Q: What is the target, and where does the binder sit?

A: It is a tetracyclin repressor-like C-terminal domain-containing protein from Actinomycetes, possibly just one domain of it. The site is mostly helical, with both nonpolar and charged side chains. Every structure and outcome here is a computed prediction, untested by experiment.

Q: The target sequence is: MTRYLEALYHFLTRSHAGAAYRALLGEAQHDPEIAALLAGRDILGDTARAVVSRVAPGADPDRATGLLIGPMFFWVLSGRDPARLDPPDLARIFLAEVSPGKTACG

The starting design, an 81-residue helical minibinder, is: MKKKKKKKLKKLAAEFFEEALDFVYQINLDILGLSEDDAIEVFEENEEAFMEGMAKFADGEIKSPEDYDRFLERVFREESQ

Predicted starting complex, target first:
Amino acid sequence: MTRYLEALYHFLTRSHAGAAYRALLGEAQHDPEIAALLAGRDILGDTARAVVSRVAPGADPDRATGLLIGPMFFWVLSGRDPARLDPPDLARIFLAEVSPGKTACG
Amino acid sequence: MKKKKKKKLKKLAAEFFEEALDFVYQINLDILGLSEDDAIEVFEENEEAFMEGMAKFADGEIKSPEDYDRFLERVFREESQ
């Protein structure tokens, strides 16, 4: 888990592709063609889902994927300092959140 | 203006997907433990799926694999048009 989040951190914060992805996500909010392009090609989400299924097989993979990668996207999109992201700590927090007995959804 | 903005968005999409293909390939090998053959197969499937999506987004501007190769060369050669 930690190695995956570290790799995703570097992809989103240090690569030119991360900046492009953030711009496309912004456009997808009001451009259905961009939203369809990203939805039909969600290779980052598919990869995150595969990682989630390996470490948390009892969790709903779609919800757990959002819990895993959502905090990273929030930090990056809100303009926070990348040094404030701590992938090992996010991994610990994620695993605690998908454990049985946490606050029920709905 | 929408056509000019759409051209910039095509460039951004190509930049994202080319680097994302490499990222996913490394995760499949290093984290998910796929064989090299399986990781290459996933890479090629993702690349083909992106080419198909771009053809629809481009309103048929990409009609053949040759058009797609020319599109990528133009995008990465120009970088910031």

Taking the best design so far as the parent, how does trial 1, I27E with L32E, fare?

A: Both sit in binder helix 1. Ile27 touches the target's Tyr4 and Thr47, while Leu32 touches its Ala50 and Val51 and makes a backbone hydrogen bond to Arg54. The pair ranks far lower. No reliable pose emerges, probably because charged side chains are costly to bury against this largely nonpolar surface.

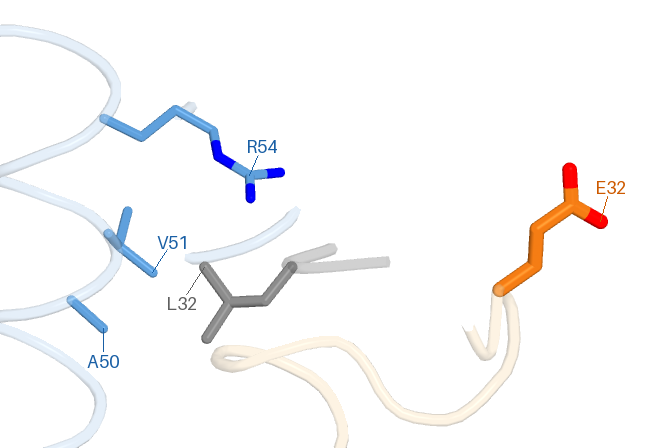
L32E is overlaid on the parent's pose, with the old side chain gray, the new one orange, and target Ala50, Val51 and Arg54 blue. Throughout, dashed lines are the polar contacts of just the one model drawn; the discussion ignores those that don't recur across predictions.

Q: What about A20N with I27M?

A: Binder Ala20 lies against target Phe11 and Ile43, two turns from Ile27 and its contacts with Tyr4 and Thr47. The calculation strongly disfavors the pair. The binder's placement becomes uncertain. Asparagine may be too polar there, or methionine too flexible.

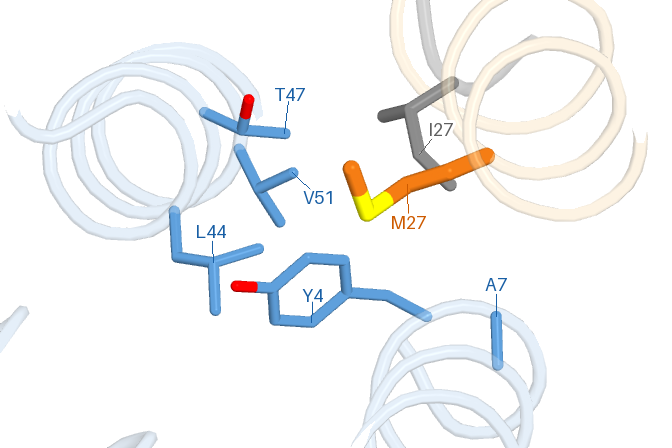
I27M is shown with target Tyr4, Thr47 and Val51.

Q: And F23Y with M54Y?

A: Binder Phe23 nestles among target Ala7, Leu8, Phe11 and Leu44, and Met54, in helix 2, touches target Leu37. The variant ranks about the same, so the parent stays. Both tyrosines retain those contacts, suggesting room for a hydroxyl at 23 and a ring at 54.

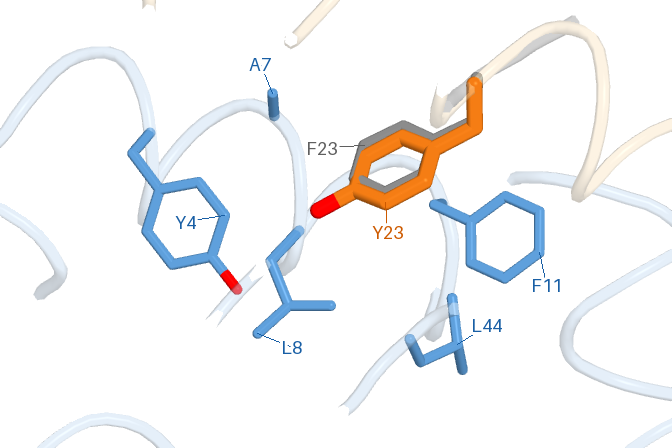
F23Y is shown among target Ala7, Leu8, Phe11 and Leu44.

Q: Trial 4 combines F17Y, L21F, F23P and I27K. What happens?

A: Binder Phe17 has no consistent partner and Leu21 only grazes target Ile43, whereas Phe23 and Ile27 sit in the interface. The set is computed to be highly unfavorable. There is no dependable pose to read, but proline could disrupt helix 1, and lysine would put charge into a nonpolar contact.

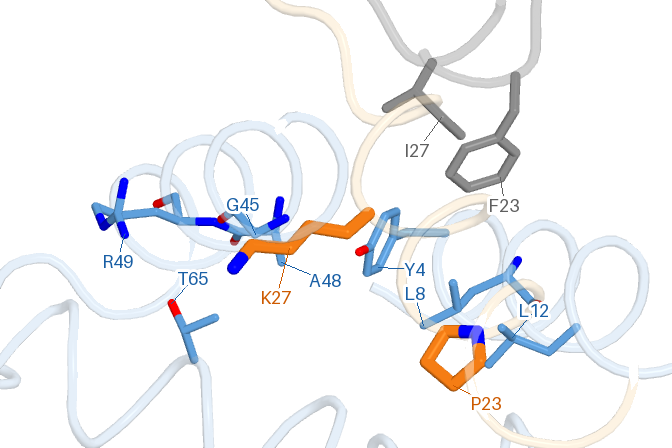
F23P and I27K are overlaid on the parent's pose, with target residues including Tyr4 and Leu8.

Q: How about F16M, F23W, L32Y and N46Y?

A: Binder Phe16 touches target Phe11, Tyr21, Leu24 and Leu44, and Asn46 touches target Ile43. Phe23 and Leu32 fill the patches already described. This variant ranks far lower, and cannot be placed with confidence. Reshaping three nonpolar contacts at once may spoil the fit, though no single substitution can be blamed.

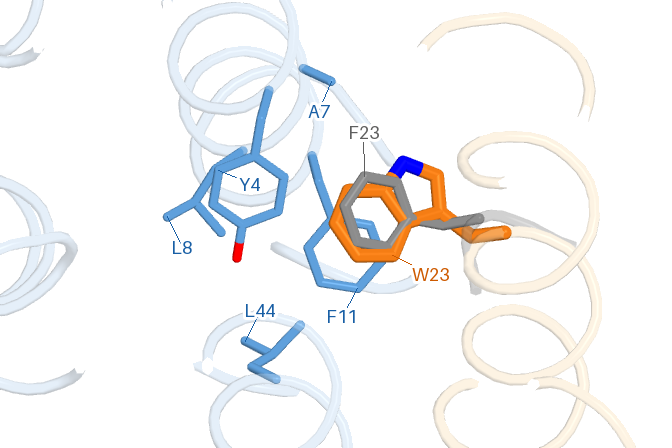
F23W is shown with target Ala7, Leu8, Phe11 and Leu44.

Q: What does V24T do?

A: Binder Val24 rests on target Ile43. The substitution is computed to be about neutral and is not kept. Threonine holds that contact and hydrogen bonds to target Thr47, while binder Ala20 loses target Phe11. The new bond may only repay the cost of taking a hydroxyl out of water.

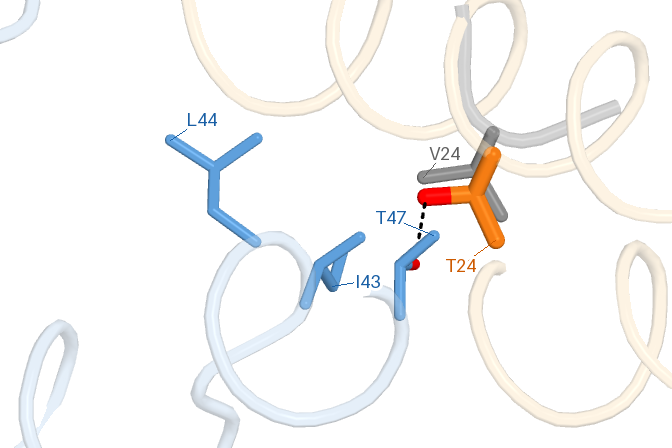
V24T is shown beside target Ile43, Leu44 and Thr47.

Q: And D30W with L32Q?

A: Binder Asp30 brushes target Arg3, and Leu32 covers target Ala50 and Val51. The pair is strongly disfavored by the calculation, with no trustworthy pose. Polar glutamine may be a poor replacement for leucine, although the bulky tryptophan could also contribute.

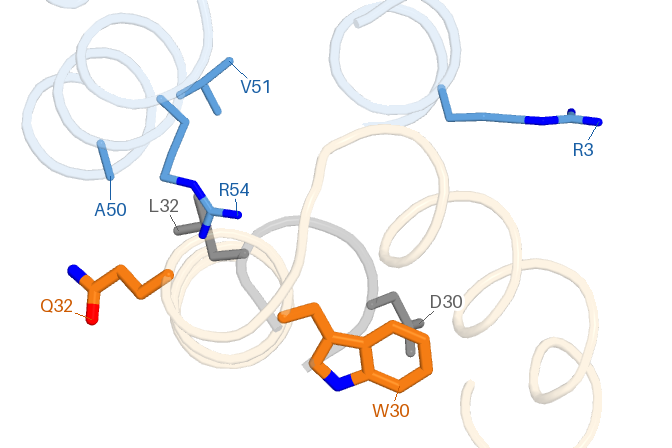
L32Q and D30W are shown with target Arg3, Ala50, Val51 and Arg54.

Q: Trial 8 pairs V24T with N46Y. How does it compare?

A: Binder Val24 and Asn46 reach target Ile43 from helices 1 and 2. The pair ranks higher and becomes the parent. Both new residues still touch Ile43, with Thr24 hydrogen bonding to target Thr47 and Tyr46 to target Asp46. Since V24T alone changes little, the gain probably depends on tyrosine, alone or together with threonine. Its ring can cover a nonpolar side chain while its hydroxyl reaches a carboxylate.

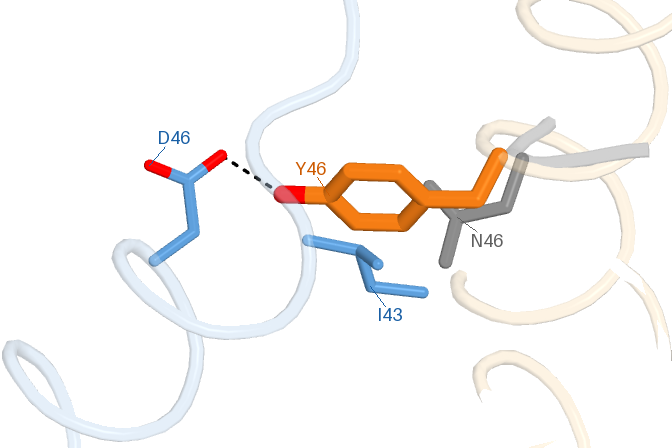
N46Y is shown with target Ile43 and Asp46.

Q: What about K6R with E15I?

A: In binder helix 1, Lys6 forms a salt bridge with target Glu33, and Glu15 scarcely reaches target Ala20. The calculation favors the pair, and both carry forward. Arg6 preserves the bridge, and Ile15 settles against target His16 and Ala20. That added nonpolar contact is a plausible reason, but neither substitution is tried alone.

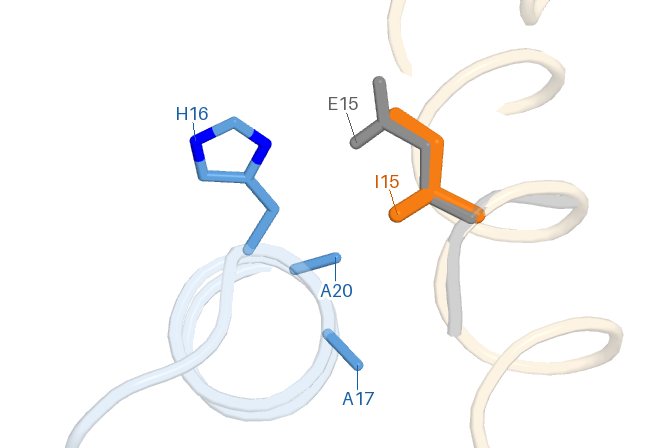
E15I is shown near target His16, Ala17 and Ala20.

Q: And E19Q?

A: Binder Glu19 leans on target Ala17. The ranking is essentially unchanged, and the parent stays. Glutamine makes the same contact, so the charge seems to matter little.

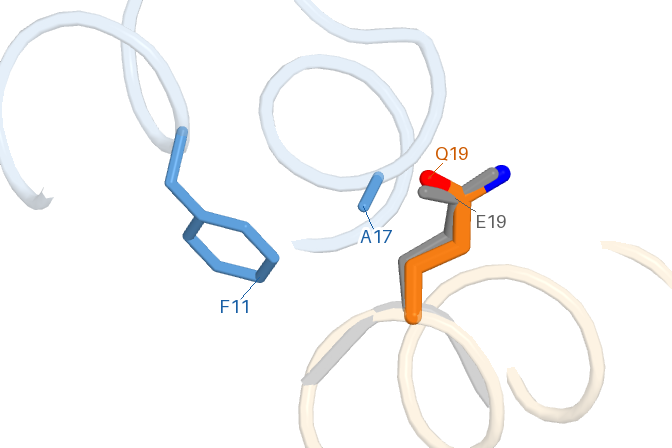
E19Q is shown with target Phe11 and Ala17.

Q: How do F23V and I31Q fare in trial 11?

A: Binder Phe23 now touches target Tyr4 as well as its earlier partners, and Ile31 touches target Arg3 and Tyr4. The pair is computed to be very unfavorable. No convincing pose remains. Valine is probably too small to fill the ring's space, and glutamine makes another nonpolar contact polar.

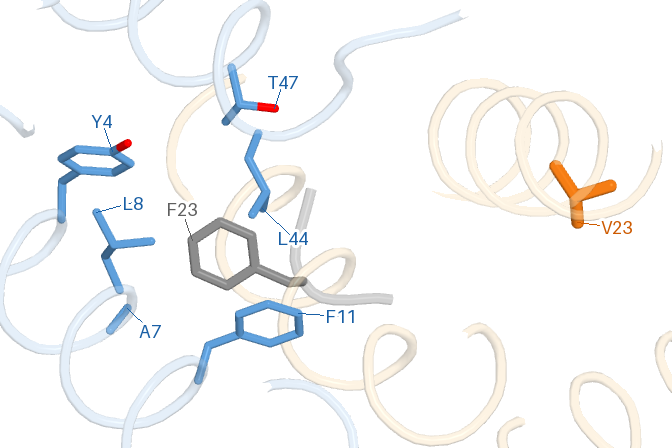
F23V is overlaid on the parent's pose among target Tyr4, Ala7, Leu8, Phe11 and Leu44.

Q: What about I31V?

A: Binder Ile31 again starts against target Arg3 and Tyr4. The variant ranks about level with the parent and is not adopted. Valine keeps only Tyr4, suggesting that this position's contact with Arg3 contributes little.

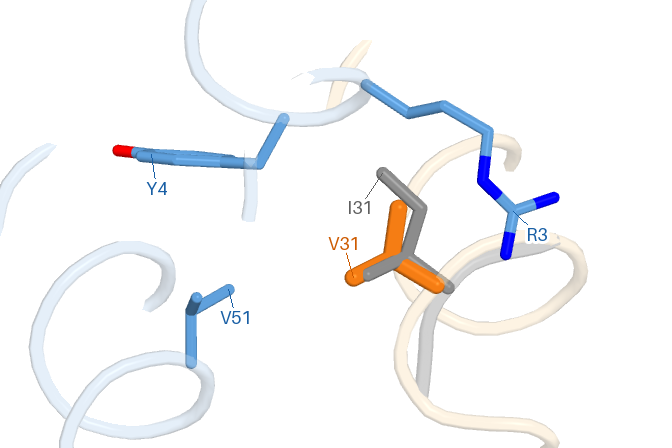
I31V is shown with target Arg3, Tyr4 and Val51.

Q: Trial 13 brings L9F, E19Q, D38E and G53Q. What is the result?

A: Binder Leu9 touches target Glu27 and Ile34, and Glu19 touches target Ala17. In helix 2, Asp38 has no lasting contact and Gly53 skims target Leu37. The set is computed to be favorable and becomes the parent. Phe9 keeps leucine's partners and adds target Ala23 and Leu24, while Gln19 hydrogen bonds to the backbone of Ala17. Glu38 and Gln53 make little or no contact, and binder Lys5 gains a salt bridge to target Asp31. The ring's broader coverage may explain the gain, but its effect is not isolated.

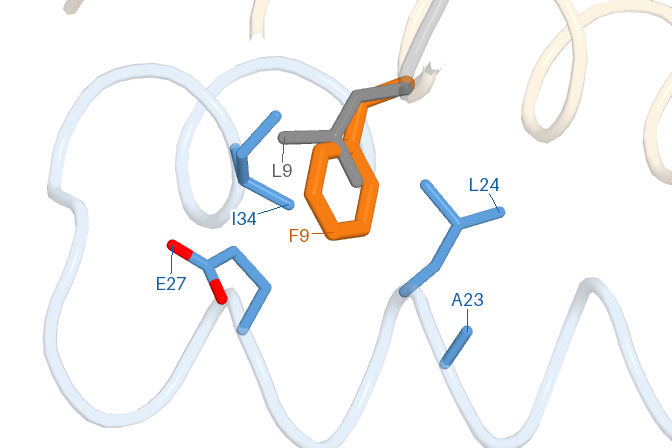
L9F is shown among target Ala23, Leu24, Glu27 and Ile34.

Q: And E79L?

A: Glu79, in binder helix 3, touches and hydrogen bonds to target His16. The substitution is favored by the calculation and is kept. Leucine gives up the bond but stays against His16, and binder Met1 gains contact with target Glu33. A nonpolar side chain may suit the histidine ring better than a carboxylate that must shed water.

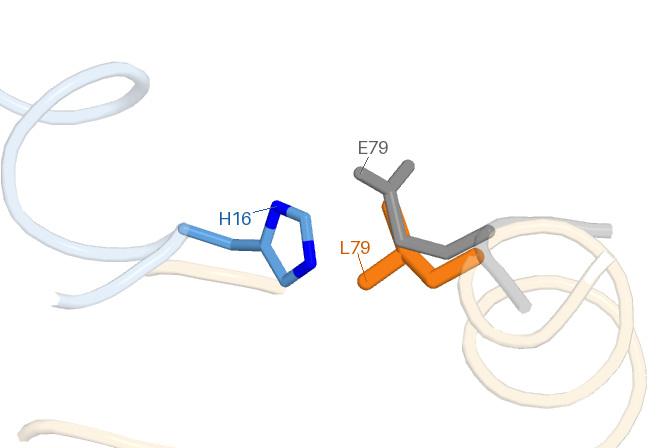
E79L is shown beside target His16.

Q: What happens with M1L, F23Q, I27M and F57Q?

A: Binder Met1 touches target Glu33 and Ile34, Phe57 covers target Ile34 and Leu37, and Phe23 and Ile27 occupy their patches around target Tyr4. The variant ranks far lower. The binder shifts, and none of the new residues holds a stable contact. Trading two aromatic rings for polar amides probably removes important packing.

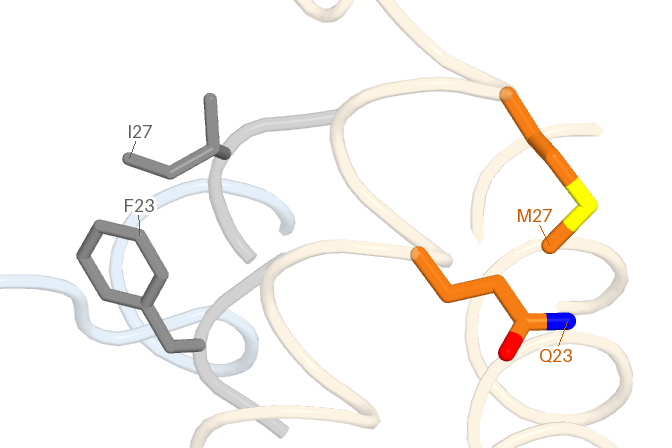
F23Q and I27M are shown with the parent overlaid on the new pose and no target residue near enough to draw.

Q: How about K5R with N28A?

A: Binder Lys5 lies against target Glu27 and forms salt bridges with it and Asp31, while Asn28 has no regular target partner. The pair is disfavored by the calculation. Arg5 retains only the Glu27 bridge, and contacts elsewhere are both gained and lost. Arginine may fit these acids less well, though an indirect effect of N28A is possible.

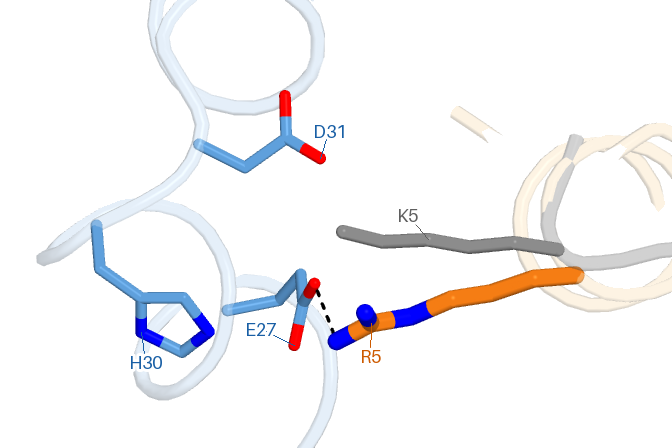
K5R is shown with target Glu27, His30 and Asp31.

Q: And L12Q with L21I?

A: Binder Leu12 touches target Ala20, and Leu21 just reaches target Ile43. The pair ranks lower. Gln12 touches target Ala20 and Leu24, and Ile21 rests on Ile43, so local contacts do not explain the drop. Burying a polar amide may be costly, and binder Lys5 also loses its bridge to target Asp31.

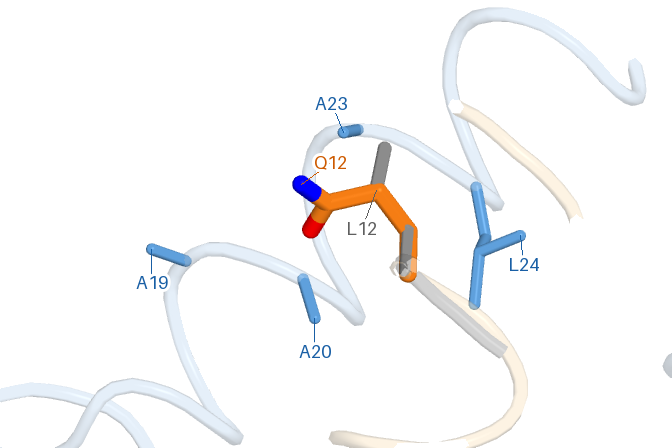
L12Q is shown near target Ala20, Ala23 and Leu24.

Q: Which design is best overall?

A: The one from trial 14, which ranks far higher than the start and has a confidently predicted interface. It carries K6R, L9F, E15I, E19Q, V24T, D38E, N46Y, G53Q and E79L.

Its sequence is: MKKKKRKKFKKLAAIFFEQALDFTYQINLDILGLSEDEAIEVFEEYEEAFMEQMAKFADGEIKSPEDYDRFLERVFRELSQ

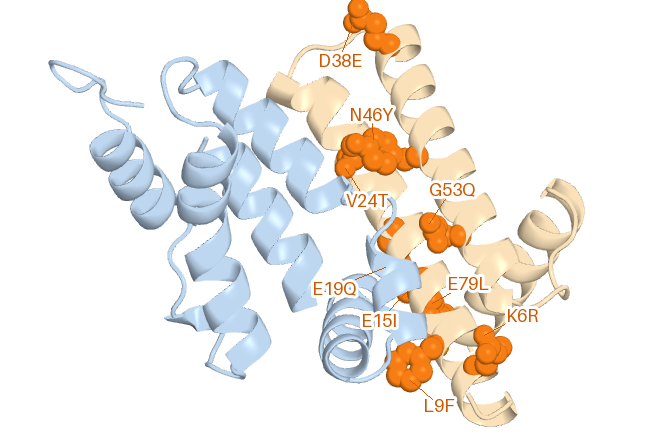
The final complex is shown with the target pale blue, the binder pale orange, and side chains that differ from the start as orange spheres.

Q: What does this target want from a binder?

A: The predictions favor a long nonpolar face on binder helix 1, with aromatic Phe16 and Phe23 around target Phe11 and Leu44, followed by aliphatic Ile27 and Leu32. From helix 2, Phe57 covers target Ile34 and Leu37. The importance of each is inferred from contacts and combined substitutions.

Around that core, the favored binders add packing through Phe9, Ile15 and Leu79, offer hydroxyls from Thr24 and Tyr46 to target Thr47 and Asp46, and set Lys5 and Arg6 against target Glu27, Asp31 and Glu33. Tyrosine at binder position 23 and valine at 31 appear tolerated. The predictions disfavor combinations that put small, polar nonaromatic or helix-breaking residues at 23, or charged or polar ones at 12, 27, 32 or 57. Even tryptophan at 23 and methionine at 27 deserve caution, since they appear only in variants that rank far lower.